# Editing an antibody Fv against a DUF424 domain-containing protein

A lone helical phenylalanine sits among the strands and loops of the site on this target, a DUF424 domain-containing protein from Methanomicrobiales. Every structure and binding outcome here was computed, not measured.

Target sequence: MLLRIHRSAENREVVGICDRELVGKTLNEGPVSISITSAFFGDTPASEEEIRRALDTSDNITMFGERCITLAIEHGAIDRESCKFVEGIPYATIIRL

Starting Fv: VH: QVQLVESGGGVVQPGRSLRLSCAASGFTIGDYATHWVRQAPGKGLEWVAVIDEFDVFKYSVDSVKGRFTISRDNSKNTLFLQMNSLRAEDTAVYYCAKASRTSLLSIYLSVWGQGTTVTVSS VL: QSVLTQPPSVSAAPGQKVTISCSGSSSNIGRYGVSWYQQLPGTAPKLLIYDNNKRPSGIPDRFSGSKSGTSTTLGITGLQTGDEADYYCGTLYNTPYRWVFGGGTKLTVL

Computed backbone of the complex, before any changes:
Amino acid sequence: MLLRIHRSAENREVVGICDRELVGKTLNEGPVSISITSAFFGDTPASEEEIRRALDTSDNITMFGERCITLAIEHGAIDRESCKFVEGIPYATIIRL
Amino acid sequence: QVQLVESGGGVVQPGRSLRLSCAASGFTIGDYATHWVRQAPGKGLEWVAVIDEFDVFKYSVDSVKGRFTISRDNSKNTLFLQMNSLRAEDTAVYYCAKASRTSLLSIYLSVWGQGTTVTVSS
Amino acid sequence: QSVLTQPPSVSAAPGQKVTISCSGSSSNIGRYGVSWYQQLPGTAPKLLIYDNNKRPSGIPDRFSGSKSGTSTTLGITGLQTGDEADYYCGTLYNTPYRWVFGGGTKLTVL
């Protein structure tokens, strides 16, 4: 699993988490298109503990893939009903106030 | 001075393609979510598509799904709309708009271009 | 029908007050910040109100916004003939990416 932390021009933290094998794919389903780029998700492997820490400390997280979504559900960060799918790949956006 | 300028509109026959451009100046287009919005003659505003500030998410209105593609070239500071399989109901003025936000849940379309006109008729 | 409902038209005399309503649901106005847009005849839309009730620089305080539950209202006092325009509410819908406008309200100043 990959993890990368960004800071937007509007000074907001954004965390990208994805299953490594998804990098380089463009996924399309109906009105949505998703590009899983190394520019956003990086190429640095992250431990499950690093990902759990990000799930606890970040208020803006974008996640793609069966492994990272399963980890987030097990951690209690999301529920299964809030997950979306594109070409059978699960994903979620987590936004906390 | 912050500005958006659309171009590439014209008169085309149904089934043809057009590519719209939106040139940004005074800000970096890749730092913000950017949108296309259209307005048919005598009608209201219709949101068309968005690309997020990281080029990860692209979303479009159902009426254009599979036909229109939003994209961005950050090296040219330019937003694009590729419109394929054009239909008469796509006839509109097309605007690009820059999103700003006060929070994760409050965004607004802060900067608008002047629009470019697309007419689809035989 | 549009996801956000506005009256198609409103009118009032110069110097009067008008309000323009915009009704939605918990999946849009009830969750996300609302913005209002003015479109003068033959021109591009312009931001008028953001984050429910905030005015960008250059917008006079006779323009106001409010939100209650799943409804939002644009208020305009001291009406001028130059306020004759179409007015749109807009917000996010269902996700933090998808956008939606109301159907628009034509303001006539008589």

H: and L: mark the binder's heavy and light chains, each numbered sequentially; unprefixed residues are the target's. Initially, CDR-H2 and the adjoining framework made backbone hydrogen bonds with Pro31, Ser33 and Ser35, while H:Phe54 and H:Val56 met the helical Phe40. CDR-H3 reached Glu10 and Ile95.

## Isoleucine in place of H:Lys58

Isoleucine at this CDR-H2 position sharply reduced predicted binding. Lysine had rested against Ser33 and paired with its backbone. The mutant could not be placed reliably, so no new contacts explained the loss.

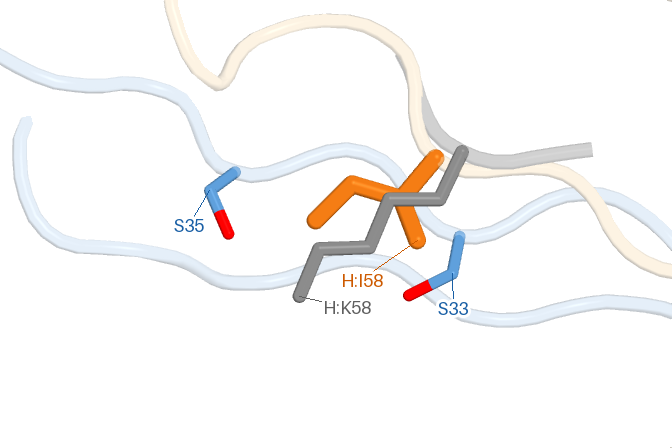
Isoleucine (orange) in place of H:Lys58 (gray), with target residues Ser33 and Ser35 (blue). Throughout, dashed lines are the polar contacts of just the one model drawn; the text counts only contacts that most of the models share.

## Asparagine in place of H:Asp55, isoleucine in place of H:Ser100

The calculation disfavored this pair. Before and after, the positions only grazed Ser35 and Glu10, respectively. However, H:Arg101 lost its salt bridge to Glu10 and H:Glu53 came near that carboxylate, suggesting an electrostatic cost.

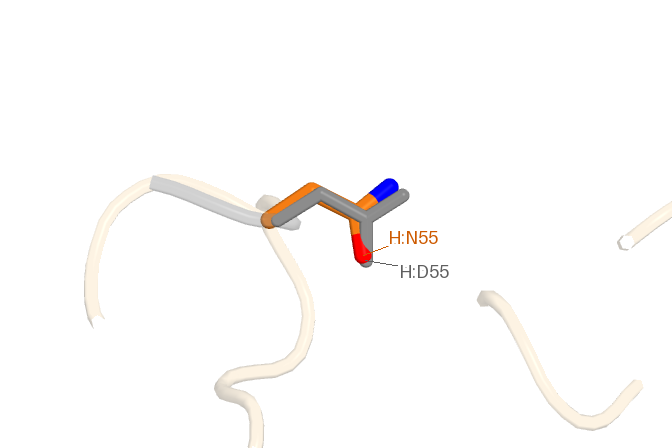
Asparagine in place of H:Asp55, with no target residue near enough to draw.

## Asparagine in place of H:Ser100

Predicted affinity increased with this CDR-H3 edit, and the mutant became the current lead. Serine had scarcely reached Glu10, whereas the longer amide hydrogen-bonded to it, probably offsetting the loss of the H:Arg101 salt bridge. H:Phe54 also gained contact with Ser8.

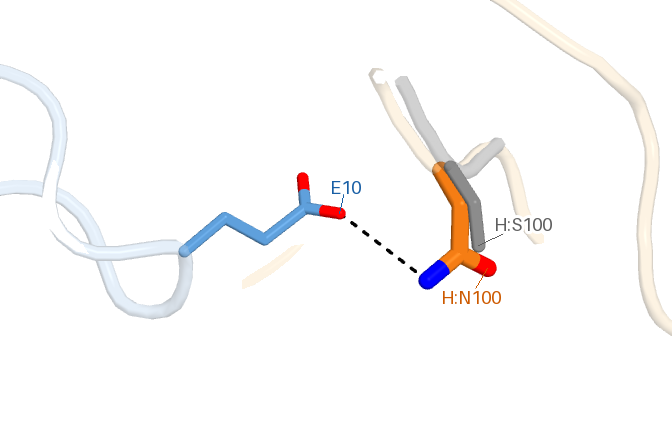
Asparagine in place of H:Ser100, with Glu10.

## Isoleucine in place of H:Tyr59, aspartate in place of L:Asn94

Together these edits improved predicted binding, and both were kept. In CDR-L3, aspartate formed a salt bridge with Lys84 where asparagine had lacked a stable contact. Isoleucine only brushed Pro31 and Val32, giving up tyrosine's packing against Val32. The charge pair may have helped, but neither edit was tested alone.

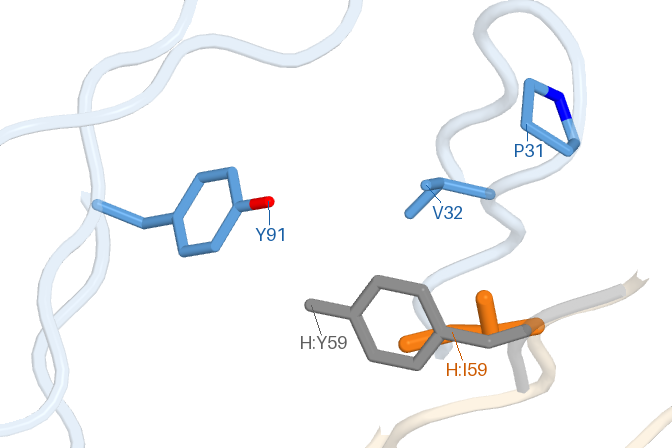
Isoleucine in place of H:Tyr59, with Pro31, Val32 and Tyr91.

## Isoleucine in place of H:Phe57, lysine in place of H:Arg101

This mutant was strongly disfavored against the current lead. Phenylalanine had nestled among Ile34, Thr62, Phe64 and Tyr91; isoleucine merely skimmed Ser33. Lysine lay against Glu10 without arginine's backbone hydrogen bond, and H:Asn100 lost its bond too. Both the vacated hydrophobic patch and the lost bonds plausibly contributed.

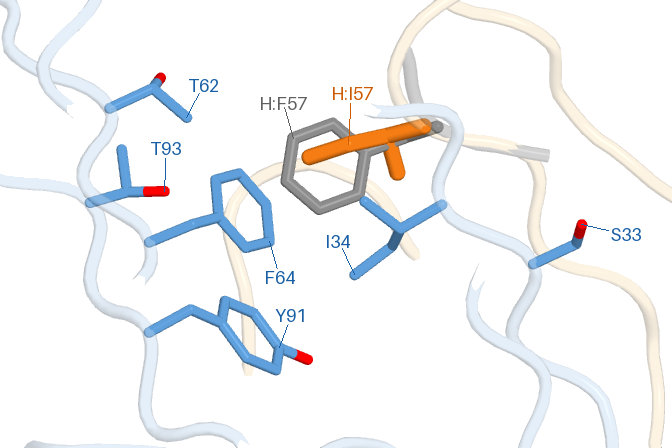
Isoleucine in place of H:Phe57, with Ile34, Thr62, Phe64 and Tyr91.

## Leucine in place of H:Ile59, glutamine in place of L:Arg98

Predicted affinity decreased with these edits. Leucine met Val32 more fully than isoleucine had, while glutamine lost arginine's faint contact with Pro31. These small shifts did not readily explain the result.

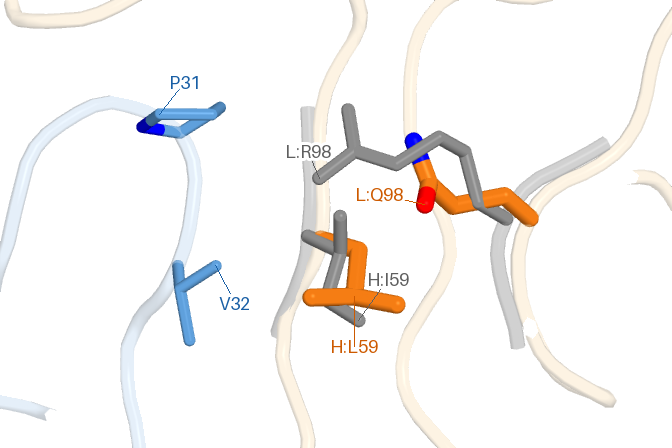
Leucine in place of H:Ile59 and glutamine in place of L:Arg98, with Pro31 and Val32.

## Aspartate in place of H:Phe54, threonine in place of H:Asp55

Predicted binding was greatly reduced for this CDR-H2 mutant, and no reliable complex emerged. Phenylalanine had covered His6, Ser8, Val14 and Phe40. A carboxylate would probably suit that partly hydrophobic surface poorly, although the accompanying edit beside Ser35 may also have mattered.

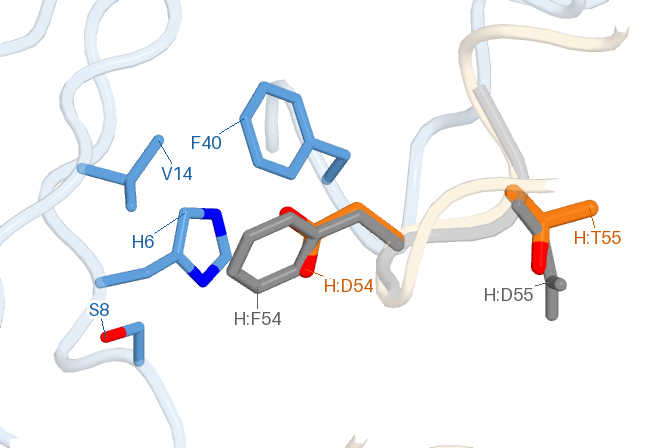
Aspartate in place of H:Phe54 and threonine in place of H:Asp55, with His6, Ser8, Val14 and Phe40.

## Tyrosine in place of H:Phe57, methionine in place of H:Ile59

A large decrease in predicted affinity followed these edits. Tyrosine retained Ile34 but lost Thr62, Phe64 and Tyr91, perhaps because the patch could not accommodate its hydroxyl. Methionine settled against Val32, which isoleucine had only brushed; its own effect was not isolated.

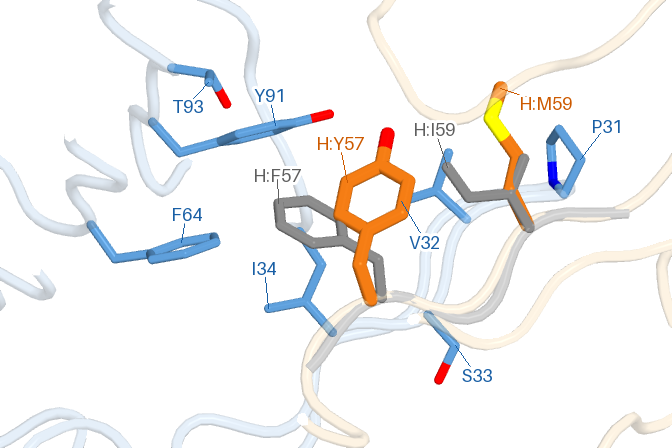
Tyrosine in place of H:Phe57 and methionine in place of H:Ile59, with Val32, Ile34, Phe64 and Tyr91.

## Phenylalanine in place of H:Arg101

This CDR-H3 edit was disfavored by the calculation. The ring lay against Glu10 and Arg12, but the backbone hydrogen bond to Glu10 disappeared, along with a positive charge near that acid. A new salt bridge between H:Glu53 and Arg12 apparently failed to compensate.

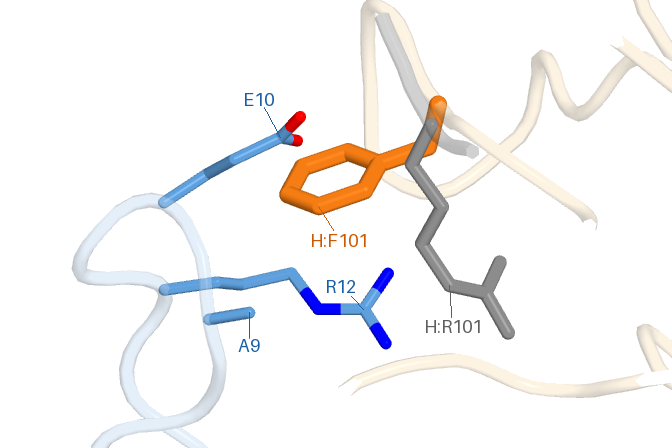
Phenylalanine in place of H:Arg101, with Ala9, Glu10 and Arg12.

## Glutamine in place of H:Tyr32

With glutamine at this CDR-H1 position, predicted affinity decreased steeply. Tyrosine had pressed against Glu10, which glutamine hardly reached. H:Asn100 lost its hydrogen bond and CDR-H2 lost some packing, although H:Arg101 regained its salt bridge. The ring may have held Glu10 in position for H:Asn100.

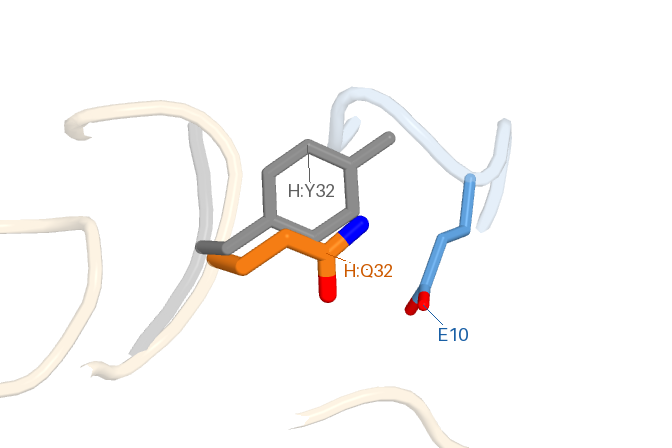
Glutamine in place of H:Tyr32, with Glu10.

## Methionine in place of H:Val56, leucine in place of H:Lys58

The combination reduced predicted binding. The backbone bonds to Ser35 and Ser33 survived, and methionine added Phe41 to valine's contacts with Phe40 and Phe64. The contacts left the decline unexplained, though an aliphatic residue at H:58 had also been disfavored earlier.

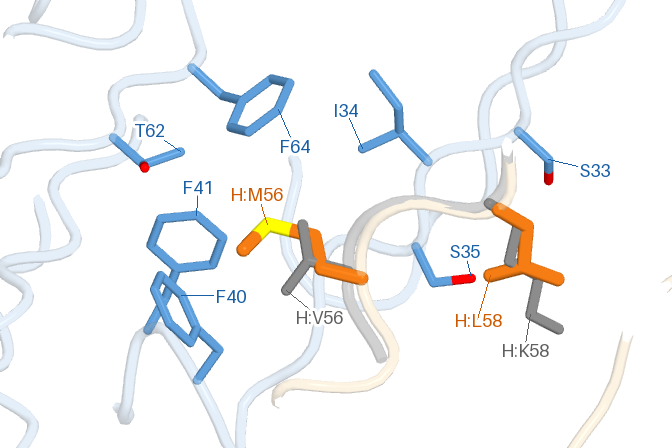
Methionine in place of H:Val56 and leucine in place of H:Lys58, with Ser33, Ser35, Phe40, Phe41 and Phe64.

## Histidine in place of H:Lys58

Predicted binding was essentially unchanged by histidine, and the current lead kept lysine. Histidine preserved the backbone bond and leaned against Ser33, suggesting that lysine's full positive charge was dispensable.

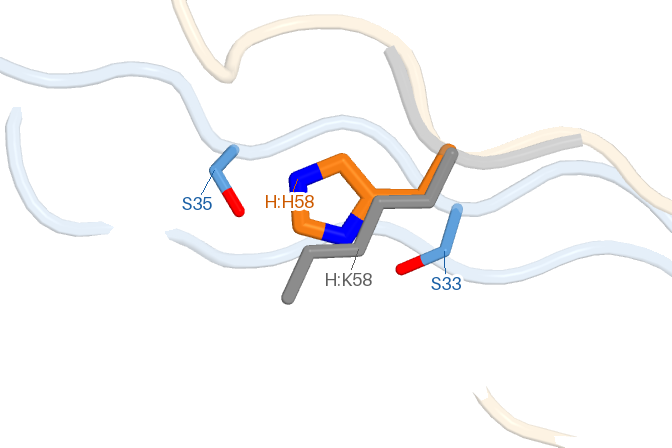
Histidine in place of H:Lys58, with Ser33 and Ser35.

## Methionine in place of H:Thr34

The calculation was largely indifferent to this CDR-H1 edit, which was not kept. Neither side chain made lasting contact with the target.

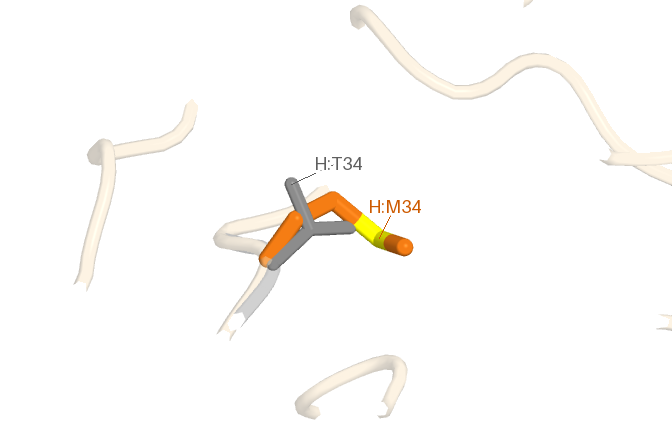
Methionine in place of H:Thr34, with no target residue near enough to draw.

## Glutamine in place of H:Lys58, valine in place of L:Pro96

This mutant was favored by the calculation and became the current lead. Glutamine kept the backbone pairing and added hydrogen bonds to Ser33 and Ser35, natural partners for an amide. Valine, like proline, rested on Ile95, while L:Asp94 lost its salt bridge to Lys84. The new bonds offered a plausible explanation, but the edits were not separated.

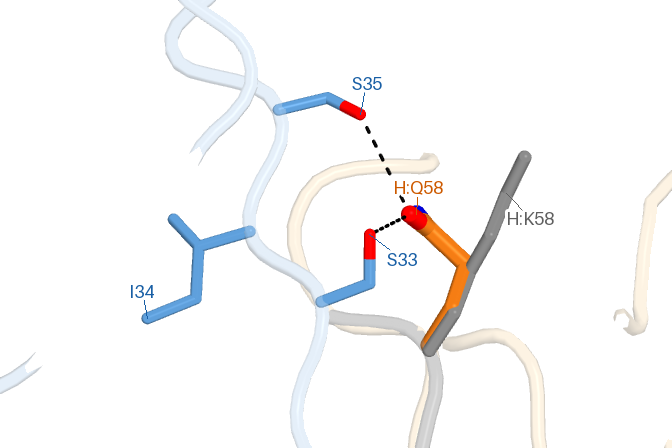
Glutamine in place of H:Lys58, with Ser33, Ile34 and Ser35.

## Serine in place of H:Gln58, asparagine in place of L:Val96

These edits cut predicted affinity sharply. The short serine retained only the backbone bond to Ser33. Asparagine gave up Ile95 for glancing contacts with Lys84, Tyr91 and Thr93. Lost hydrogen bonds, lost hydrophobic packing or both could have been responsible.

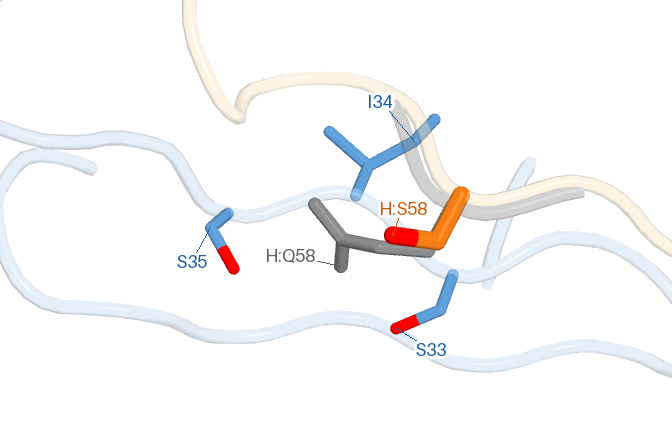
Serine in place of H:Gln58, with Ser33, Ile34 and Ser35.

## The combined edits: H:Gln58, H:Ile59, H:Asn100, L:Asp94 and L:Val96

The best design overall carried these five edits, and its predicted binding was greatly improved over the start, with a confidently modelled interface.

Final Fv: VH: QVQLVESGGGVVQPGRSLRLSCAASGFTIGDYATHWVRQAPGKGLEWVAVIDEFDVFQISVDSVKGRFTISRDNSKNTLFLQMNSLRAEDTAVYYCAKANRTSLLSIYLSVWGQGTTVTVSS VL: QSVLTQPPSVSAAPGQKVTISCSGSSSNIGRYGVSWYQQLPGTAPKLLIYDNNKRPSGIPDRFSGSKSGTSTTLGITGLQTGDEADYYCGTLYDTVYRWVFGGGTKLTVL

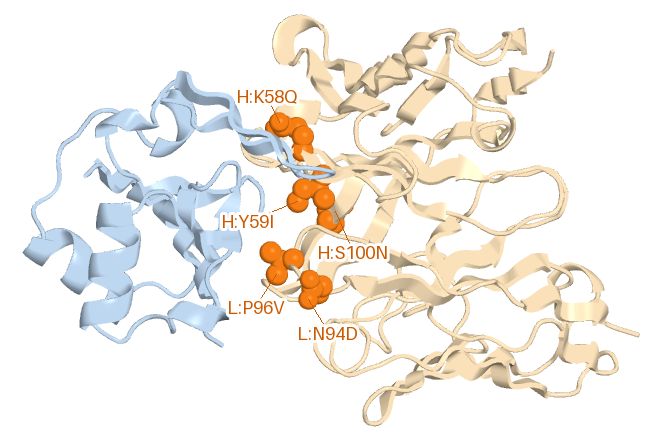
The final complex, with the target pale blue, the binder pale orange and the edited side chains as orange spheres.

The predictions favored a CDR-H2 that paired with the target backbone at Ser33 and Ser35 and presented hydrophobic side chains: H:Phe54 against Val14 and Phe40, H:Val56 against Phe40 and Phe64, and H:Phe57 among Ile34, Thr62, Phe64 and Tyr91. Around Glu10, single edits supported an aromatic H:Tyr32, a hydrogen-bonding H:Asn100 and retention of H:Arg101. Paired edits suggested a long polar side chain at H:58 and a small nonpolar one at L:96, which joined H:Leu104 and H:Leu105 on Ile95.

The calculation disfavored mutants that replaced either CDR-H2 phenylalanine, put aliphatic residues at H:58, or put hydrophobic ones at H:100 or H:101. Extra packing or an added salt bridge did not reliably increase predicted affinity, especially when hydrogen bonds to Glu10 were lost.